# Mutating a minibinder against bleomycin resistance protein

The target was a bacterial bleomycin resistance protein.

Target sequence: MVDRHTFDGPVSGDKPTQLNQSGRNAAAGNGASPQGGFNALVPELDVSDIAASLRFWCDLLGFHIVYDRPAAGFAFLQREGAQVMLCQVNGEWVTGPLERPYGRGINFQIECSDVTVITEALNAAAWPLFRPVKESWYRIGEAESGAREFLVQDPDGYLVRFSQSIGTREVS

Starting binder sequence: MDRYRSAVERLLDDNGFSPEEREAFLPQFEVALWQYLYERDRGEPPDDESFAARFARFGLSEELIEEFLRALA

Predicted structure:
């Protein structure tokens, strides 16, 4: 179900069985459920041109379509543990005028196993990074946790931060 | 706001981009342009030459792209 009304309706428990059925009784469809189940939080992004967004998120970032509703301009994407929905702007659930770049004040941190795979695809397409790859270490209790991260904007300006964990080390 | 989209579309039209070429080029050019304008507005403009070089391989001369950037000033 691509209908935002139906998909977002779990507030009434059993009414959004269609949403729960997408994760629990996918036998009614083609079995298109995300690997590992649906995350508790899955952002849905309004996009100006879903075909362009799918090329970016799938061909460049390496997401795959778990299921889609092309007539409604909707796709559910997954990459490793990250899940994102894209919806072609249609005037529904718009909280104010949309003006690119979209997603102001938000960034999505997405864990990945290898930032280099993604940055190589972006570079081959001449897609600019918002911030280059950087290694950072930050304090967690008596240790530091390390990450290799970069930032990139999608075709509508949504800011994504890819983070590859590089382990922990003890503070001496 | 959308004035930049219109200006970019005219640039591509004037230089004979097919629909397929436009589709393959426009999103990353616009993203780079937003970043260029953002840095410029904060008083540290990006290097015009580096911007132009990124996109010149798509059939736009560096001179043409640099002229385009100056016209947005």
């Amino acid at each position: 179900m691509v209908d935002r009304h139906t998909f977002d309706g779990p507030v009434s428990g059993d009414k959004p069985t269609q949403l729960n059925q997408s994760g629990r009784n996918a036998a009614a469809g083609n079995g298109a459920s995300p690997q590992g189940g649906f995350n508790a939080l899955v952002p849905e992004l309004d996009v100006s041109d879903i075909a362009a967004s799918l090329r970016f998120w799938c061909d460049l970032l390496g997401f795959h379509i778990v299921y889609d509703r092309p007539a409604a301009g909707f796709a559910f994407l997954q990459r490793e543990g990250a899940q994102v929905m894209l919806c072609q702007v249609n005037g529904e659930w718009v909280t104010g005028p949309l003006e690119r770049p979209y997603g102001r004040g938000i960034n999505f941190q997405i864990e990945c196993s290898d930032v280099t795979v993604i940055t190589e695809a972006l570079n081959a397409a001449a897609w600019p990074l918002f911030r280059p790859v950087k290694e950072s270490w930050y304090r967690i209790g008596e240790a530091e946790s390390g990450a290799r991260e970069f930032l990139v904007q999608d075709p509508d300006g949504y800011l994504v931060r890819f983070s590859q964990s590089i382990g922990t080390r003890e503070v001496s | 706001m959308d004035r930049y989209r219109s200006a970019v579309e005219r640039l591509l039209d004037d230089n004979g981009f097919s629909p397929e070429e436009r589709e393959a080029f426009l999103p990353q050019f616009e993203v780079a342009l937003w970043q260029y304008l953002y840095e410029r507005d904060r008083g540290e403009p990006p290097d015009d030459e580096s911007f132009a070089a990124r996109f010149a391989r798509f059939g736009l001369s560096e001179e043409l792209i640099e002229e385009f950037l100056r016209a947005l000033a």

All structures and effects described here came from computational prediction, and none was measured.

## p.Pro27Leu

Binder Pro27, in helix 2, rested against target Trp127 and Pro155. Replacing it with leucine sharply reduced predicted binding. The mutant could not be placed reliably on the target. Proline restricts the backbone, so this stretch of helix may have depended on one for its shape.

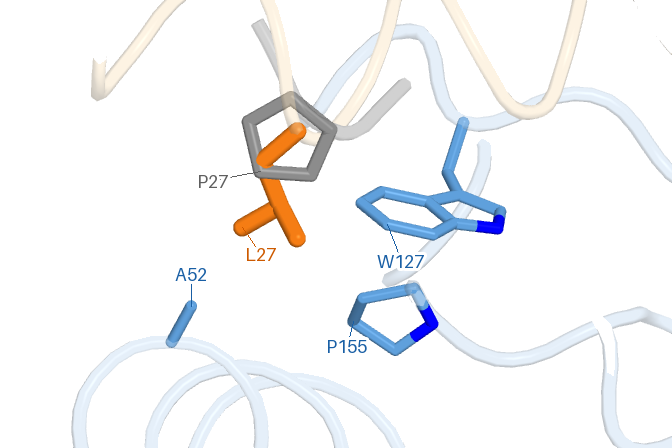
The p.Pro27Leu site, with the old side chain in gray, the new one in orange, and target Ala52, Trp127 and Pro155 in blue. Here and below, any dashes link polar atoms that lie close in one sampled model; only those that persist from model to model count as bonds in the text.

## p.Gln28Phe

Binder Gln28 hydrogen-bonded to the backbone of target Ala125 and lay against Trp127. With phenylalanine there, predicted binding was greatly reduced, and no dependable complex emerged. A rigid ring may have been hard to fit so close to the target backbone.

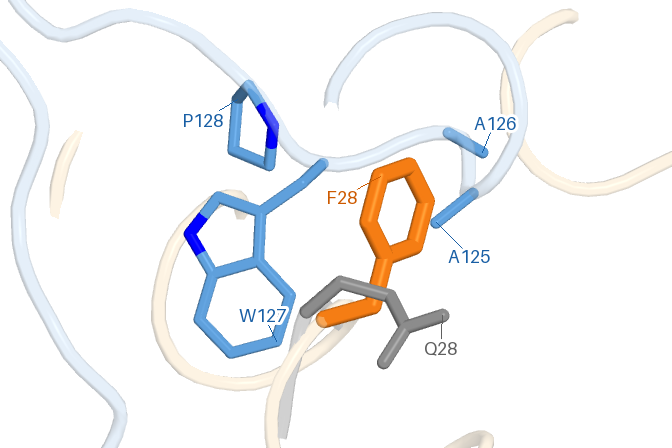
The p.Gln28Phe mutant overlaid on the parent pose, with target Ala125, Ala126, Trp127 and Pro128.

## p.Gln35Phe

Farther along helix 2, binder Gln35 touched target Pro128 and Phe130 and hydrogen-bonded to Gln153. Phenylalanine strongly reduced predicted binding, leaving the binder's position uncertain. The ring could not supply the amide's hydrogen bond, which, along with its bulk, was a plausible cause.

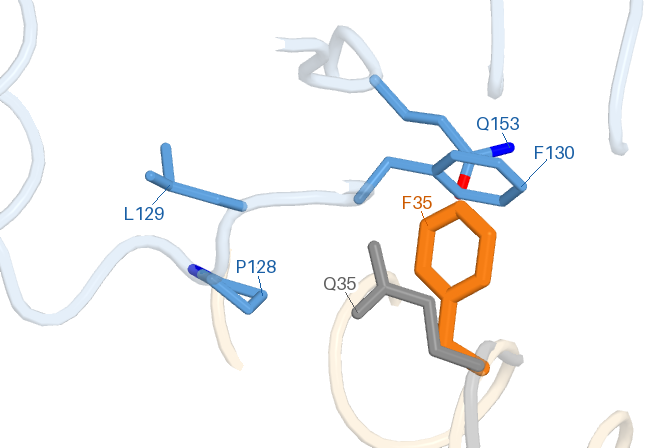
The p.Gln35Phe mutant overlaid on the parent pose, with target Pro128, Phe130 and Gln153.

## p.Val31Leu

Binder Val31 sat against target Trp127 and Pro128, and leucine lengthened it by one carbon. Predicted binding was severely reduced. No trustworthy arrangement remained to inspect, but the result suggested a space too tight for a longer side chain, even an equally nonpolar one.

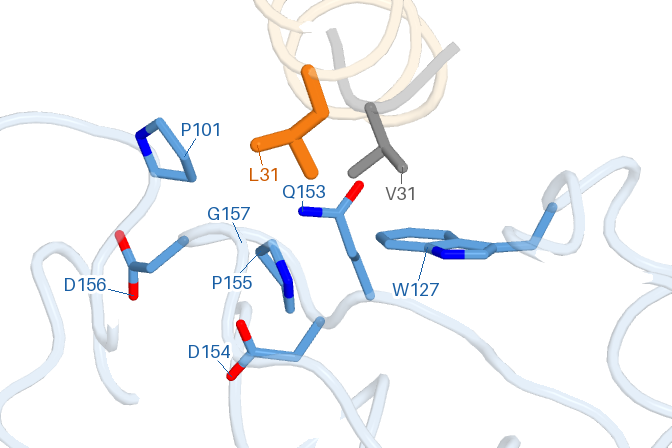
The p.Val31Leu site among target Pro101, Trp127, Gln153 and Pro155.

## p.Gln28Tyr

Tyrosine replaced binder Gln28, the neighbor of target Ala125 and Trp127. A large reduction in predicted binding followed, with no reliable placement. As with phenylalanine, the ring probably fitted poorly, and a hydroxyl did not compensate.

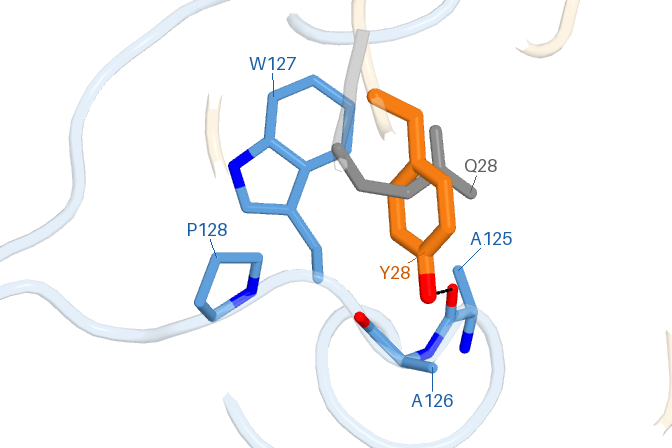
The p.Gln28Tyr site beside target Ala125, Ala126, Trp127 and Pro128.

## p.Pro27Val

Valine took the place of binder Pro27 against target Trp127 and Pro155. Predicted binding was greatly reduced, and the modelled complex was uncertain. Since valine is nonpolar and close to proline in size, backbone geometry seemed a likelier cause than bulk.

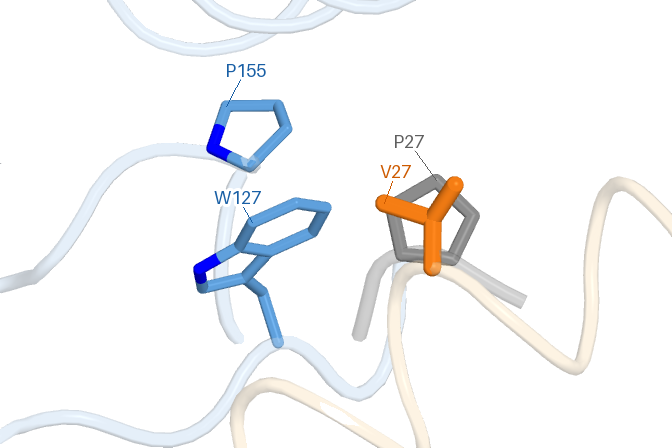
The p.Pro27Val site with target Trp127 and Pro155.

## p.Glu39Phe

Binder Glu39, in helix 2, had no consistent contact with the target. Phenylalanine improved predicted binding, and this mutant became the parent sequence. The new ring lay against target Phe130 and Arg131, while binder Tyr38 also gained contact with Phe130. The gain probably came from extending the interface with a small aromatic cluster.

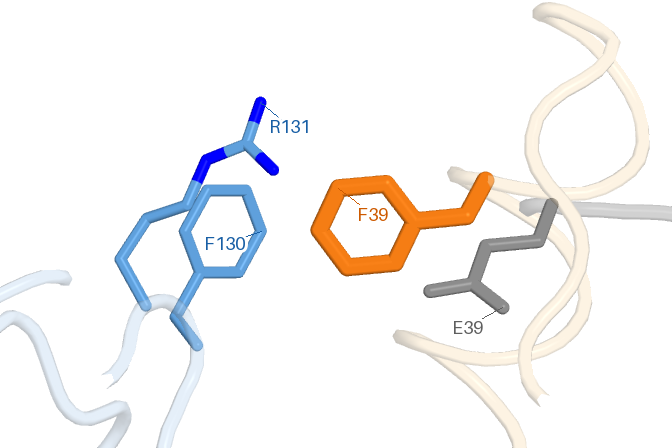
The p.Glu39Phe site with target Phe130 and Arg131.

## p.Arg5Tyr + p.Gln28Trp + p.Glu30Phe

Three polar binder residues became aromatic. Arg5, in helix 1, had been near the similarly charged target Arg100, with which binder Glu30 formed a salt bridge. Binder Gln28 had bonded to the backbone of target Ala125 and touched Ala126 and Trp127.

Together, the mutations reduced predicted binding and were dropped. Binder Tyr5 and Phe30 only grazed target Arg100, while binder Trp28 bonded to the backbone of target Ala126 and met Trp127 and Pro128. Binder Glu23 lost its salt bridge to target Arg55, and binder Pro27 traded target Trp127 for Pro155. The lost charge pairs may have outweighed any relief of repulsion, although no single mutation could be blamed.

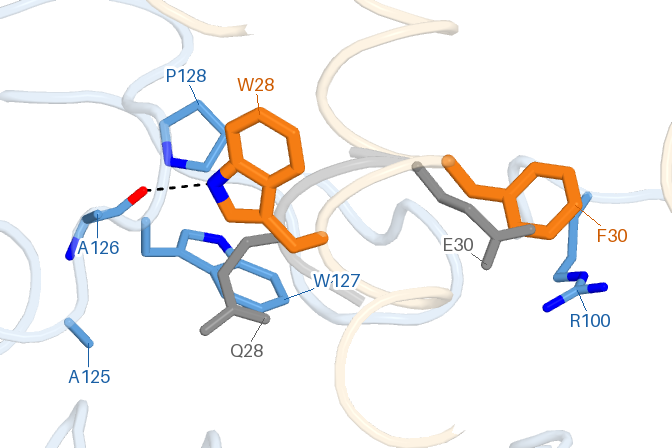
The p.Gln28Trp + p.Glu30Phe sites with target Arg100 and Ala125 through Pro128.

## p.Pro27Leu + p.Gln28Pro + p.Arg54Ile

In the parent sequence, binder Pro27 touched target Trp127, and binder Gln28 contacted target Ala125 through Trp127. Binder Arg54, in helix 3, lay on target Ala126 and Pro128. This mutant moved the proline one position along, put leucine in its place and exchanged the arginine for isoleucine.

Predicted binding improved, and all three mutations were carried forward. Binder Leu27 reached target Trp127 and Pro155, binder Pro28 met Trp127, and binder Ile54 touched target Ala126. Binder Arg57 gained packing against target Ala125, although some packing by binder Glu23, Gln35 and Phe58 disappeared and Glu23 came near the like charge of target Asp49.

Alone, p.Pro27Leu had sharply reduced predicted binding. The adjacent proline may now have preserved the helix's shape and made the leucine useful, but the individual contributions were not separated here.

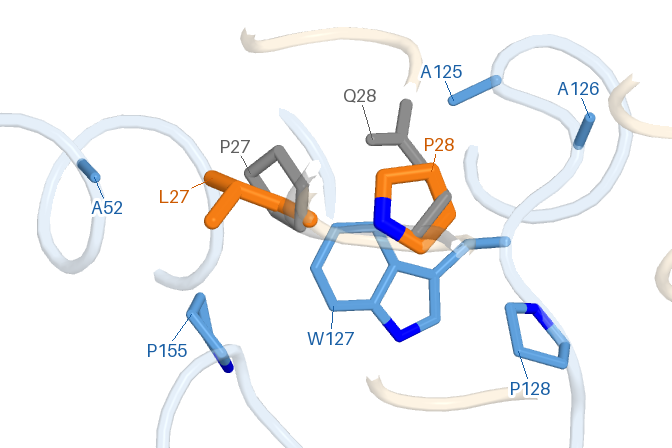
The p.Pro27Leu + p.Gln28Pro sites with target Ala52, Ala125 through Pro128, and Pro155.

## p.Arg57Tyr

Binder Arg57, in helix 3, hydrogen-bonded to the backbone of target Ala124 and Ala125 and leaned on Ala125 and Ala126. Tyrosine reduced predicted binding drastically, and no credible pose was found. Arginine probably suited the exposed carbonyls at the end of this target helix, offering a positive charge and several hydrogen-bond donors that tyrosine could not match.

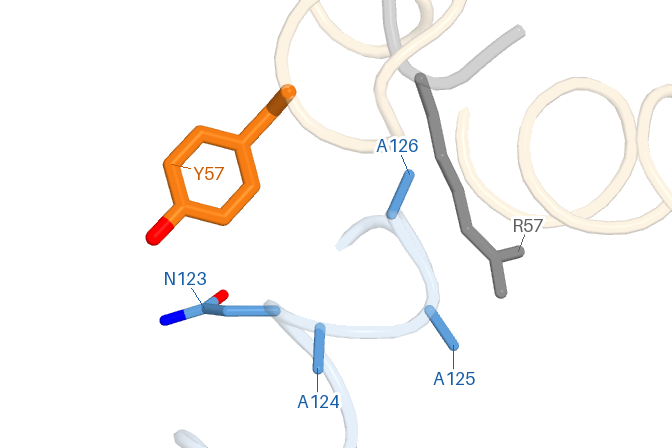
The p.Arg57Tyr mutant overlaid on the parent pose, with target Asn123 through Ala126.

## p.Leu37Phe

Binder Leu37, in helix 2, made no persistent target contact. Changing it to phenylalanine improved predicted binding, so the mutation joined the parent sequence. Phe37 had no regular partner on the target either, and the contacts did not explain the gain. Better packing within the binder was one possibility.

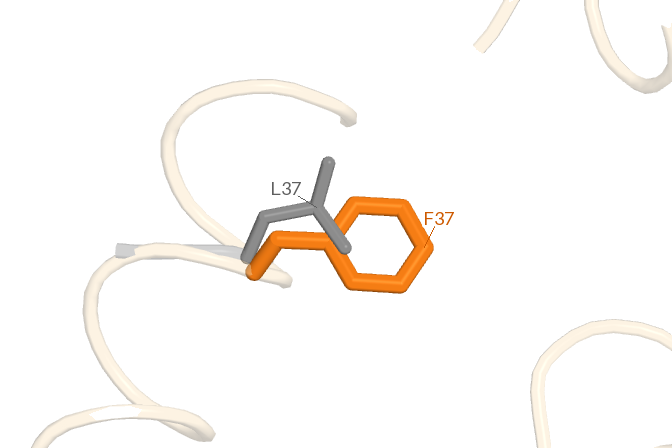
The p.Leu37Phe site, with no target residue near enough to be drawn.

## p.Pro28Trp

Binder Pro28 rested on target Trp127. With tryptophan in its place, predicted binding was reduced. Trp28 kept that contact and bonded to the backbone of target Ala125, but binder Glu23 lost its salt bridge to target Arg55, and binder Ile54 left target Ala126. Added bulk or the missing proline may have shifted how the binder sat.

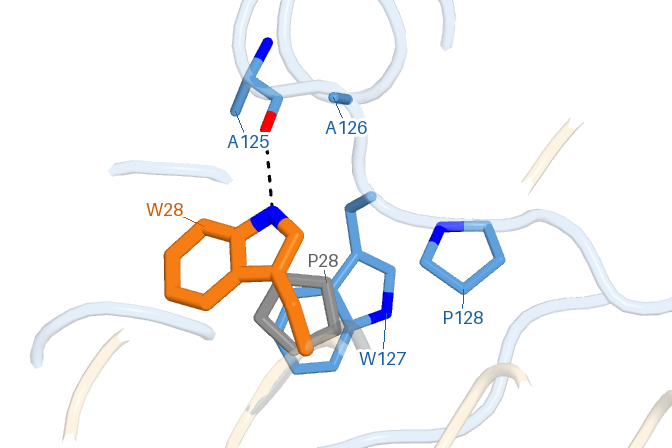
The p.Pro28Trp site with target Ala125 through Pro128.

## p.Trp34Tyr

Binder Trp34, in helix 2, spread across target Arg100, Pro101 and Pro155 through Gly157. Tyrosine left predicted binding essentially unchanged and was not kept. Tyr34 made no stable target contact, and the salt bridge from binder Glu30 to target Arg100 vanished, while binder Ala32 gained contact with target Pro128. The contacts did not readily explain this tolerance, and Trp34 may have contributed less than its footprint implied.

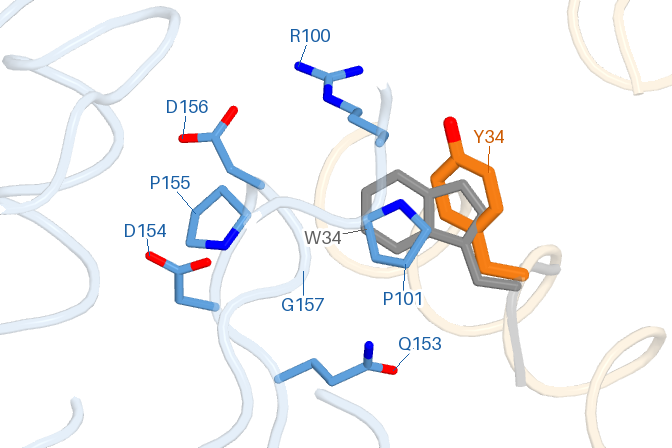
The p.Trp34Tyr site with target Arg100, Pro101 and Gln153 through Gly157.

## p.Ser50Phe

Binder Ser50, in helix 3, only brushed target Pro128. The phenylalanine mutant showed reduced predicted binding. Its ring found no lasting target contact, and binder Leu27 lost target Pro155, although binder Gln35 regained target Pro128. The larger residue may have disturbed the fit without adding packing of its own.

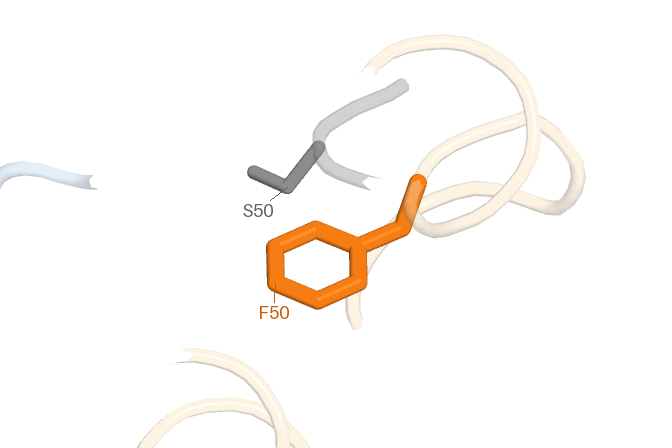
The p.Ser50Phe site, with the parent binder overlaid on the mutant pose and no target residue near enough to be drawn.

## p.Ser50Ala

Alanine removed the hydroxyl from binder Ser50, at the fringe of target Pro128. Predicted binding was about the same, and the parent sequence kept serine. Ala50 made similarly faint contact, suggesting that the hydroxyl mattered little.

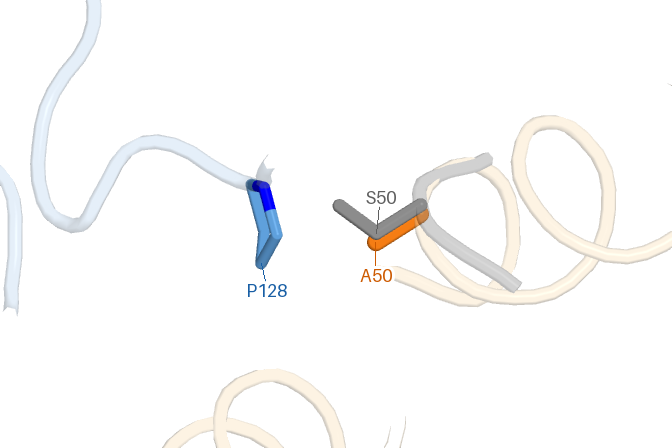
The p.Ser50Ala site with target Pro128.

## p.Pro28Tyr

Tyrosine replaced binder Pro28 against target Trp127. This reduced predicted binding. Tyr28 bonded to the backbone of target Ala125 and touched Ala126 and Trp127. However, binder Glu23, Trp34 and Ile54 lost their respective links to target Arg55, Pro155 and Ala126. As with tryptophan, local gains apparently came at the expense of the wider fit.

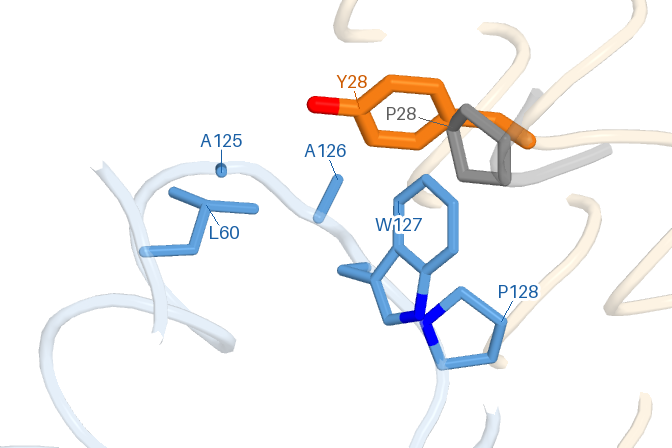
The p.Pro28Tyr site with target Leu60 and Ala125 through Pro128.

## p.Pro28Gln

Binder Pro28, on target Trp127, was returned to the original glutamine. Predicted binding was greatly reduced. Gln28 bonded to the backbone of target Ala125 and Ala126 and still touched Trp127, but binder Leu27 and Val31 both came away from that ring, and binder Glu23 lost its salt bridge to target Arg55. This reversal isolated the proline's importance in the parent sequence and suggested that positioning its neighbors mattered more than the hydrogen bonds.

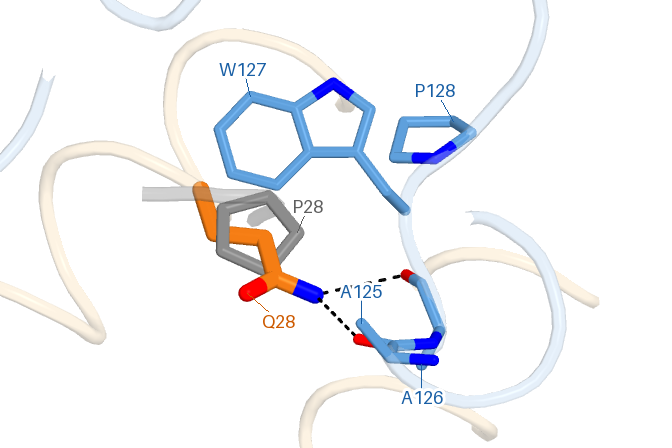
The p.Pro28Gln site with target Ala125 through Pro128.

## The design with p.Pro27Leu + p.Gln28Pro + p.Leu37Phe + p.Glu39Phe + p.Arg54Ile

The best design carried these five mutations. Its predicted binding was greatly improved over the start, and its interface was modelled with confidence.

Final binder sequence: MDRYRSAVERLLDDNGFSPEEREAFLLPFEVALWQYFYFRDRGEPPDDESFAAIFARFGLSEELIEEFLRALA

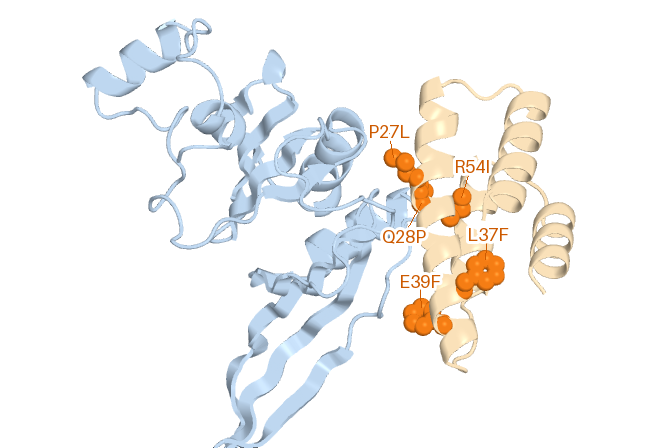
The whole final complex, with the target in pale blue, the binder in pale orange and the mutated side chains as orange spheres.

## What the predictions favored

The predictions favored a closely fitted nonpolar face on binder helix 2, with Leu27, Pro28 and Val31 gathered around target Trp127. Leucine at binder position 27 was favored only alongside Pro28, and position 31 preferred valine to leucine. Binder Gln35 supplied an amide for target Gln153, while aromatic binder Tyr38 and Phe39 covered target Phe130. Binder Phe37 helped without a consistent target contact.

Charged residues bordered this face. Binder Arg57, bonded to the target backbone at Ala125, was strongly preferred to tyrosine. Binder Glu23, Glu30 and Glu44 paired with target Arg55, Arg100 and Arg131, respectively, and binder Ile54 met target Ala126, although none of these four was tested alone.

The predictions tolerated tyrosine at binder position 34 and alanine at 50. They disfavored aromatic replacements at 28, 35, 50 and 57, and leaving both 27 and 28 without a proline, even when the replacement added hydrogen bonds.